The target is the Mu-like prophage FluMu DNA-binding protein Ner.

Target sequence: MSVLEKPKKTAEQDWHRADILAELKKNGWSLRSLAKEGQVSYNTLKTVLDKSYPKMERLVANAIGVPPEVIWAGRFAERNKRPTLQHKY

Starting nanobody, numbered sequentially along the chain: QLQLVESGGGLVQAGGSLRLSCTASGSALTMGWFRQGPGKEREFVASINRDGDGKYYVDSVKGRFTISRDNAKNTLYLQMNSLKSEDTAVYYCAAQISVLEPLFDHWGKGTRVTVSS

A model of the two together, with the target as the first chain:
Amino acid sequence: MSVLEKPKKTAEQDWHRADILAELKKNGWSLRSLAKEGQVSYNTLKTVLDKSYPKMERLVANAIGVPPEVIWAGRFAERNKRPTLQHKY
Amino acid sequence: QLQLVESGGGLVQAGGSLRLSCTASGSALTMGWFRQGPGKEREFVASINRDGDGKYYVDSVKGRFTISRDNAKNTLYLQMNSLKSEDTAVYYCAAQISVLEPLFDHWGKGTRVTVSS
Repeated sequence: MSVLEKPKKTAEQDWHRADILAELKKNGWSLRSLAKEGQVSYNTLKTVLDKSYPKMERLVANAIGVPPEVIWAGRFAERNKRPTLQHKY
Repeated sequence: QLQLVESGGGLVQAGGSLRLSCTASGSALTMGWFRQGPGKEREFVASINRDGDGKYYVDSVKGRFTISRDNAKNTLYLQMNSLKSEDTAVYYCAAQISVLEPLFDHWGKGTRVTVSS
């Protein structure tokens, strides 16, 4: 049930927004082109850089090629206080 | 359907090395390795983008594991050095075909790695 029984070895941290954008670019995406591909507005997708937004997190993660909990470890740690991890591999 | 076949698993002493391979039946976008230890959920280990210039690792393996791929052979590799007992797991190759689908929607059957003390 709880993830928090595990000790805090380091502060669980989201990637910096600059690193997210850099990794998107390395994979051939801008936020604008990814928003177009995902059929959402640029402003909607851009929100993920500032706020917890699971659907947009998955779109970005798919484009980069890592699970979203790798990119947003802090957001996922906070979510795990209520439900467990949403995705199974 | 894309098929993924892992090899290279085995028994190794702590501090040792193993190299895992995964041959795909066709090309894929991102490829990656996941592992499932006894009684645990499957966890992400590493991924590499199509061009090989984006490599990502879970913190517990950084500096010890190296992911690579050979697109001419449709083959993914994981070089595992400085192995620890907590690395004991079944290692699964996974692949992504489309950026619009869930990440890693194709999976191999896995190869077992056992690290003895």

All structures and binding outcomes here were estimated computationally, and none was measured.

## Trial 1: Y56F

Binder Y56 lay against target W15, E23, I64 and V66 and hydrogen-bonded to E23. The Y56F variant showed reduced predicted binding and was dropped. It could not be placed reliably on the target. Phenylalanine lacks only the hydroxyl, so the bond to E23 probably helped anchor the ring.

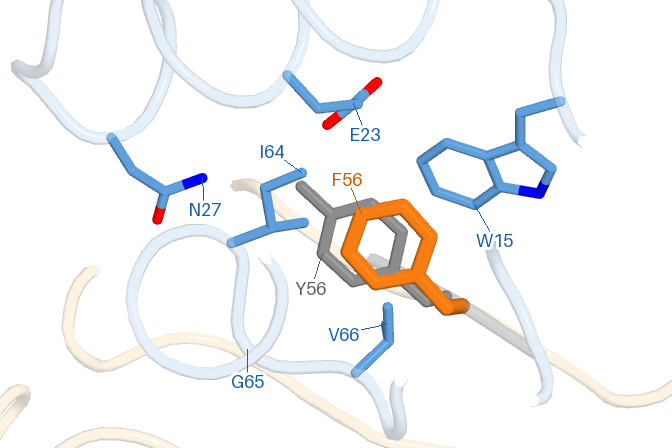
Y56F beside target W15, E23, N27 and I64, with the old side chain gray, the new one orange and target residues blue. Here and below, any dashes link polar atoms that lie close in one sampled model; the text goes by what most predictions agree on, which may be fewer bonds.

## Trial 2: T30V

Binder T30 touched target G65. Of the baseline and the T30V variant, the better predicted binder was the baseline. The variant had no dependable binding geometry. Valine swaps a hydroxyl for a methyl while keeping threonine's shape, and the G65 contact does not explain why that mattered.

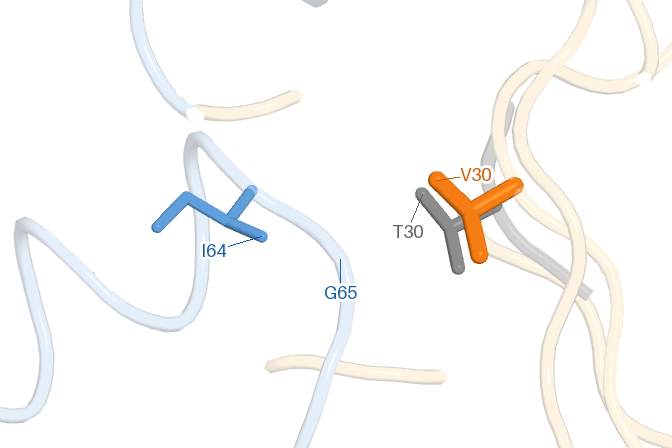
T30V near target I64 and G65.

## Trial 3: N49V

Binder N49 hydrogen-bonded to target N27. Upon N49V, the complex was predicted to form less readily, so N49 stayed. No convincing bound arrangement emerged, perhaps because valine's side chain cannot hydrogen-bond with the target's amide.

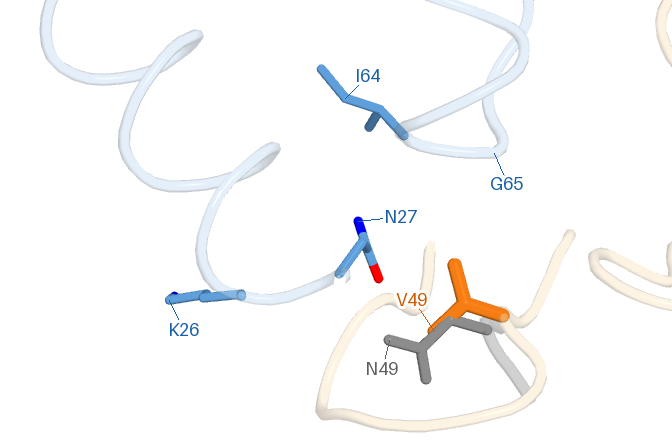
N49V near target K26, N27, I64 and G65.

## Trial 4: G54P

Binder G54 had no persistent contact with the target. The G54P variant showed greatly improved predicted binding and became the baseline. Proline rested against target K26 and N27, while binder F34 gained contact with target P67, and binder F44 with target V66. The ring probably added packing surface while stiffening a flexible loop.

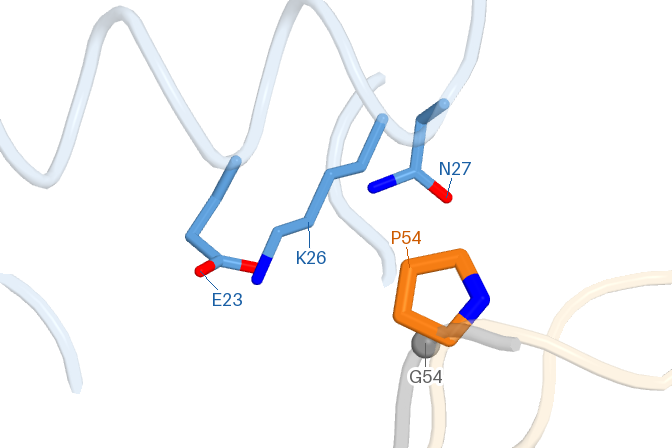
G54P beside target E23, K26 and N27.

## Trial 5: L29Y

Binder L29 made no lasting target contact. Between the baseline and the L29Y variant, the predictions favored the variant, which was carried forward. Y29 made no lasting contact either, but binder L100 now met target W29, L34 and A63. Binder V99 lost its backbone hydrogen bond to target N62 and its packing against N62 and A63. The benefit may have been indirect, through a resettling of that loop.

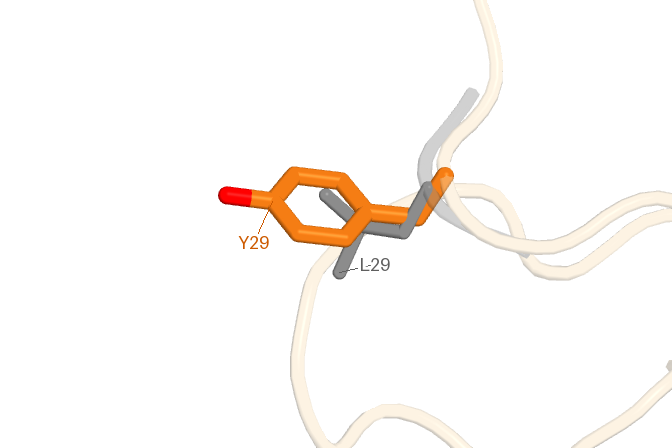
L29Y, with no target residue close enough to draw.

## Trial 6: T30I

Binder T30 still sat against target G65. With T30I, the complex was expected to form less readily, and the baseline stood. Isoleucine kept the G65 contact, but binder L100 lost target W29, L34 and A63, suggesting that the bulkier side chain disturbed packing elsewhere in this design.

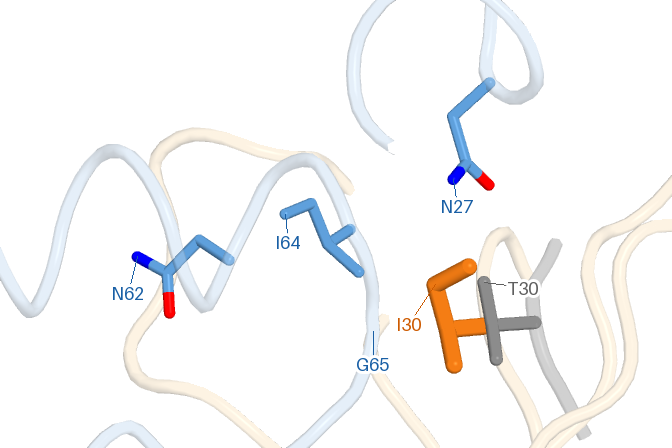
T30I near target N27, N62, I64 and G65.

## Trial 7: S47Y

Binder S47 hydrogen-bonded to the backbone of target G65. The S47Y variant showed sharply reduced predicted binding and was discarded. Its position on the target was uncertain. A serine so close to the target's backbone probably leaves no room for an aromatic ring.

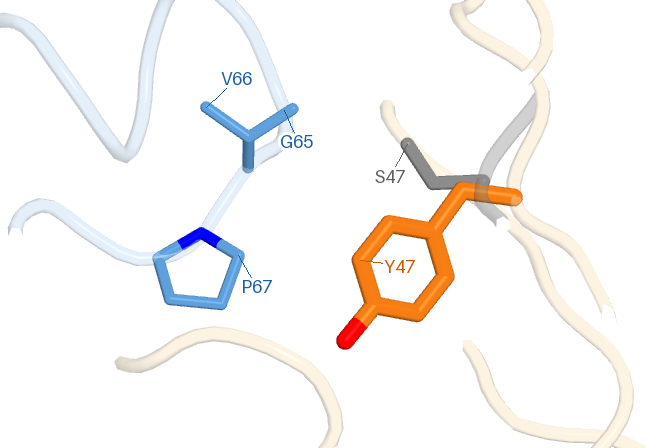
S47Y beside target G65, V66 and P67.

## Trial 8: Q96L and L103P

Binder Q96 hydrogen-bonded to the backbone of target N62. Binder L103 bonded to N62 through its own backbone and touched target N62, G65 and V66. Of the baseline and the Q96L/L103P variant, the better predicted binder was the variant, which became the baseline.

The nanobody shifted, setting L96 against target N62 and P103 against target R58 and P68. Binder Y29 now hydrogen-bonded to target W29 and the A63 backbone and leaned on A63, while binder L100 left target W29, L34 and A63. The newly engaged tyrosine may have outweighed the lost bonds, but neither mutation can be credited alone.

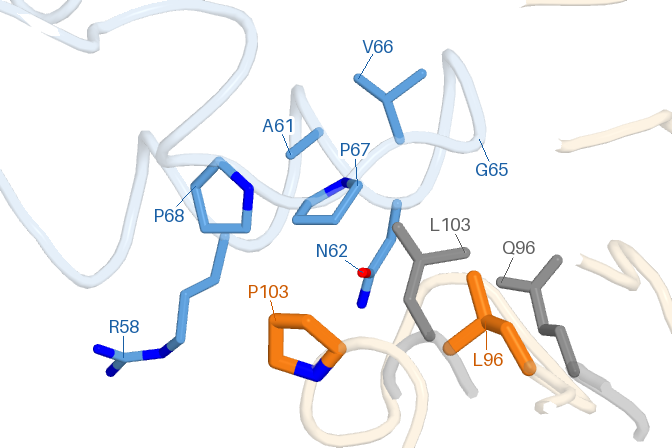
Q96L and L103P near target R58, N62, G65 and P68.

## Trial 9: P103T and F104Y

Binder P103 touched target R58 and P68, and binder F104 covered target G65, V66 and P67. Upon P103T and F104Y, the complex was predicted to form less readily, so neither was kept. T103 met target Y89 instead, and Y104 added a hydrogen bond to the G65 backbone but lost P67. The new bond apparently did not repay the lost packing, though the mutations were not tested separately.

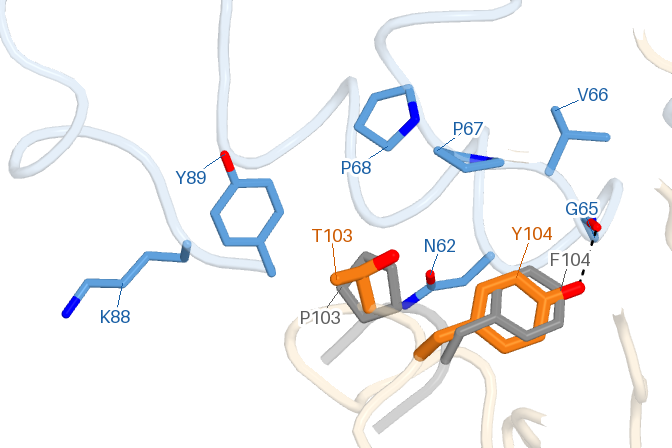
P103T and F104Y near target G65, V66, P67, P68 and Y89.

## Trial 10: D53T

Binder D53 did not consistently touch the target. The D53T variant showed much weaker predicted binding and was set aside. T53 did not engage the target either. Binder K55 gained a salt bridge with target E23, but binder Y56 lost its hydrogen bond to E23, and binder P54 left target K26 and N27. Aspartate may have held this loop in shape, so a residue can matter without touching the target.

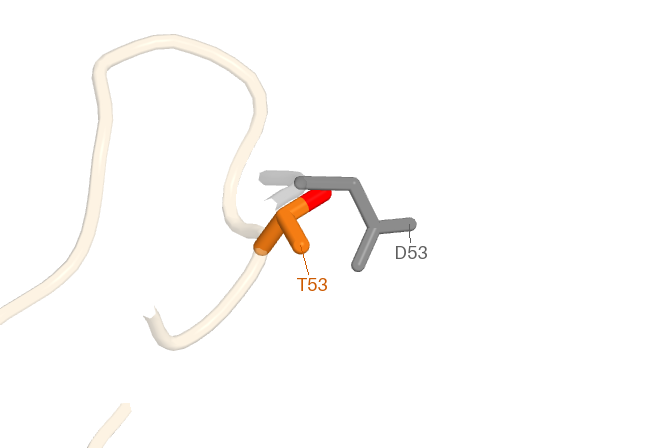
D53T, with no target residue near enough to show.

## Trial 11: R50S

Binder R50 had no stable target contact. Of the baseline and the R50S variant, neither was clearly the better predicted binder, and R50 stayed. Serine also found no steady partner, suggesting that arginine's length and charge contributed little here.

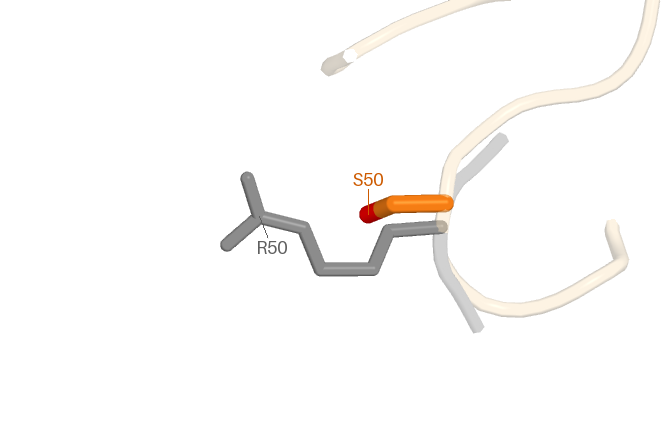
R50S, with no target residue within drawing range.

## Trial 12: Y29K, S47Y, L100R and P103G

Binder Y29 hydrogen-bonded to target W29 and A63, and binder S47 to target G65. Binder L100 touched target E37, and binder P103 touched target R58 and P68. With all four mutations, the complex was predicted to form far less readily, and the baseline held. No reliable bound structure emerged. S47Y had been very damaging alone and might account for this, leaving the others' effects unknown.

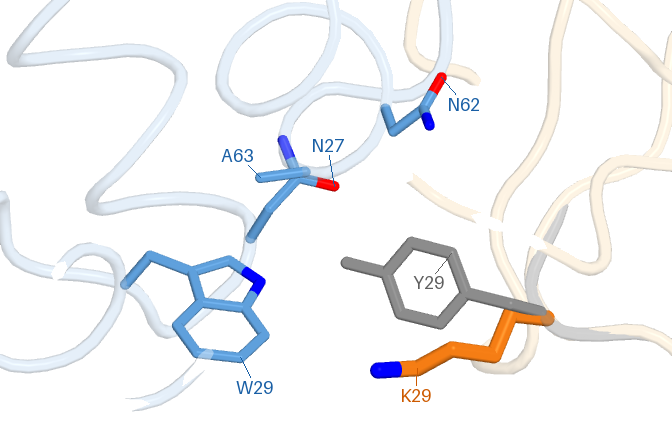
Y29K near target N27, W29, N62 and A63, with the variant laid onto the earlier design's pose.

## Trial 13: Y29F and Y56D

Binder Y29 bonded to target W29 and A63. Binder Y56 lay against target W15, E23, I64 and V66, by now hydrogen-bonding to both E23 and N27. The Y29F/Y56D variant showed greatly reduced predicted binding and was dropped. It had no trustworthy placement. Both hydroxyls were gone, and aspartate probably put a negative charge beside target E23, although the blame cannot be divided.

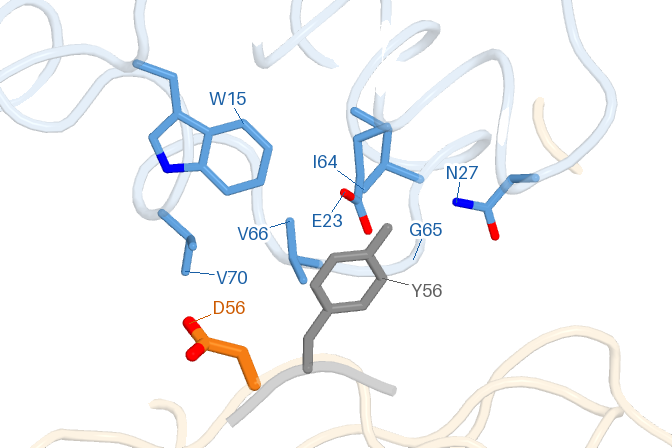
Y56D among target W15, E23, N27, I64 and V66.

## Trial 14: Y29L, P54N, L96F and P103L

Binder Y29 bonded to target W29 and A63, and binder P54 touched target K26 and N27. Binder L96 met target N62, and binder P103 met target R58 and P68. Of the baseline and this variant, the baseline was by far the better predicted binder and was retained.

L29 disengaged, while N54 touched target K26 and hydrogen-bonded to its backbone. F96 stayed on target N62, and L103 met target N62, P67, P68 and Y89. Binder N49 lost its bond to target N27, and binder F104 left target G65. The missing bonds from Y29 and N49 plausibly contributed, but no mutation was isolated.

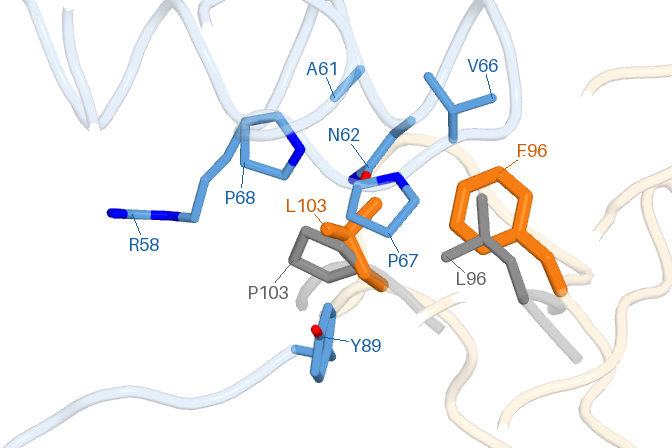
L96F and P103L near target R58, N62, P67, P68 and Y89.

## Trial 15: S47H, Y56N, L96T and F104V

Binder S47 bonded to target G65, and binder Y56 filled the site around target W15 and E23. Binder L96 touched target N62, and binder F104 spanned target G65 to P67. Upon these mutations, the complex was expected to form far less readily, so none was kept. The variant could not be positioned with confidence. Crowding at binder position 47 and the removal of aromatic packing at 56 and 104 are both plausible causes.

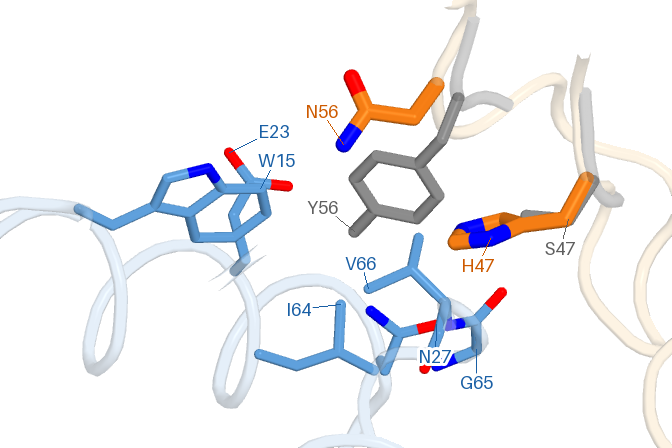
S47H and Y56N near target W15, E23, G65 and V66, with the variant laid onto the earlier design's pose.

## Trial 16: T30I, K55T, L96I and I97R

Binder T30 touched target G65 and binder L96 touched target N62, while binder K55 and I97 had no regular partners on the target. The variant showed improved predicted binding and became the baseline.

I30 and I96 kept those contacts, and T55 and R97 remained unengaged. Binder V99 gained target L59, binder P103 gained target N62, and binder L100 moved from target E37 to G38. The loop carrying them may have seated better. T30I had hurt alone on an earlier baseline, so either its effect depended on context or the other mutations outweighed it.

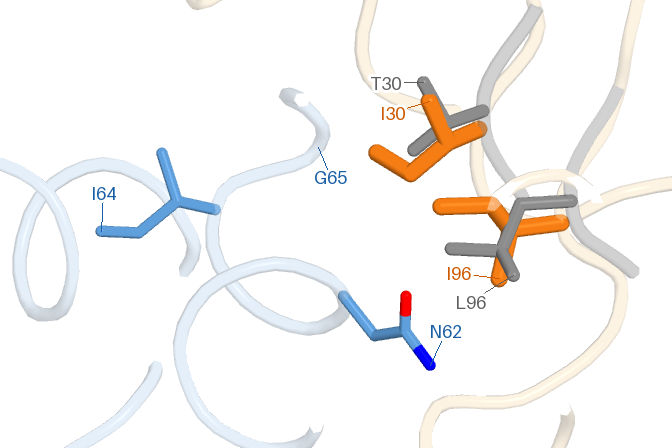
T30I and L96I near target N62, I64 and G65.

## What the predictions favor

The best design carried L29Y, T30I, G54P, K55T, Q96I, I97R and L103P, and was predicted to bind far better than the starting nanobody, with a confidently modelled interface.

Final sequence: QLQLVESGGGLVQAGGSLRLSCTASGSAYIMGWFRQGPGKEREFVASINRDGDPTYYVDSVKGRFTISRDNAKNTLYLQMNSLKSEDTAVYYCAAIRSVLEPPFDHWGKGTRVTVSS

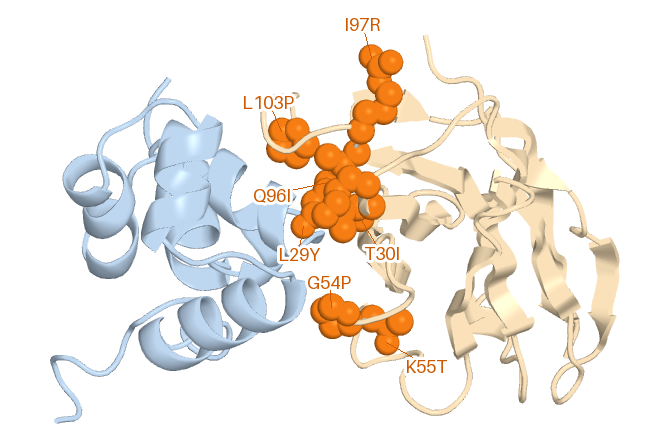
The final complex, with the target pale blue, the binder pale orange and side chains that differ from the start as orange spheres.

Against Ner, the predictions favor well-placed hydrogen bonds: tyrosine at binder position 56 for target E23 and N27, tyrosine at 29 for target W29 and A63, asparagine at 49 for target N27, and a small serine at 47 for the backbone of target G65.

Around these, they favor nonpolar packing. Binder F34, F44 and F104 cover the target's G65 to V70 stretch, binder P54 meets target K26 and N27, and binder I96, V99 and P103 gather around target N62. Support for positions 96 and 103 comes only from combined mutations, and for 34, 44 and 99 only from contacts.

They disfavor bulk at binder position 47, loss of the polar group at 49 or 56, and threonine in place of D53, which appears to support the interface from behind.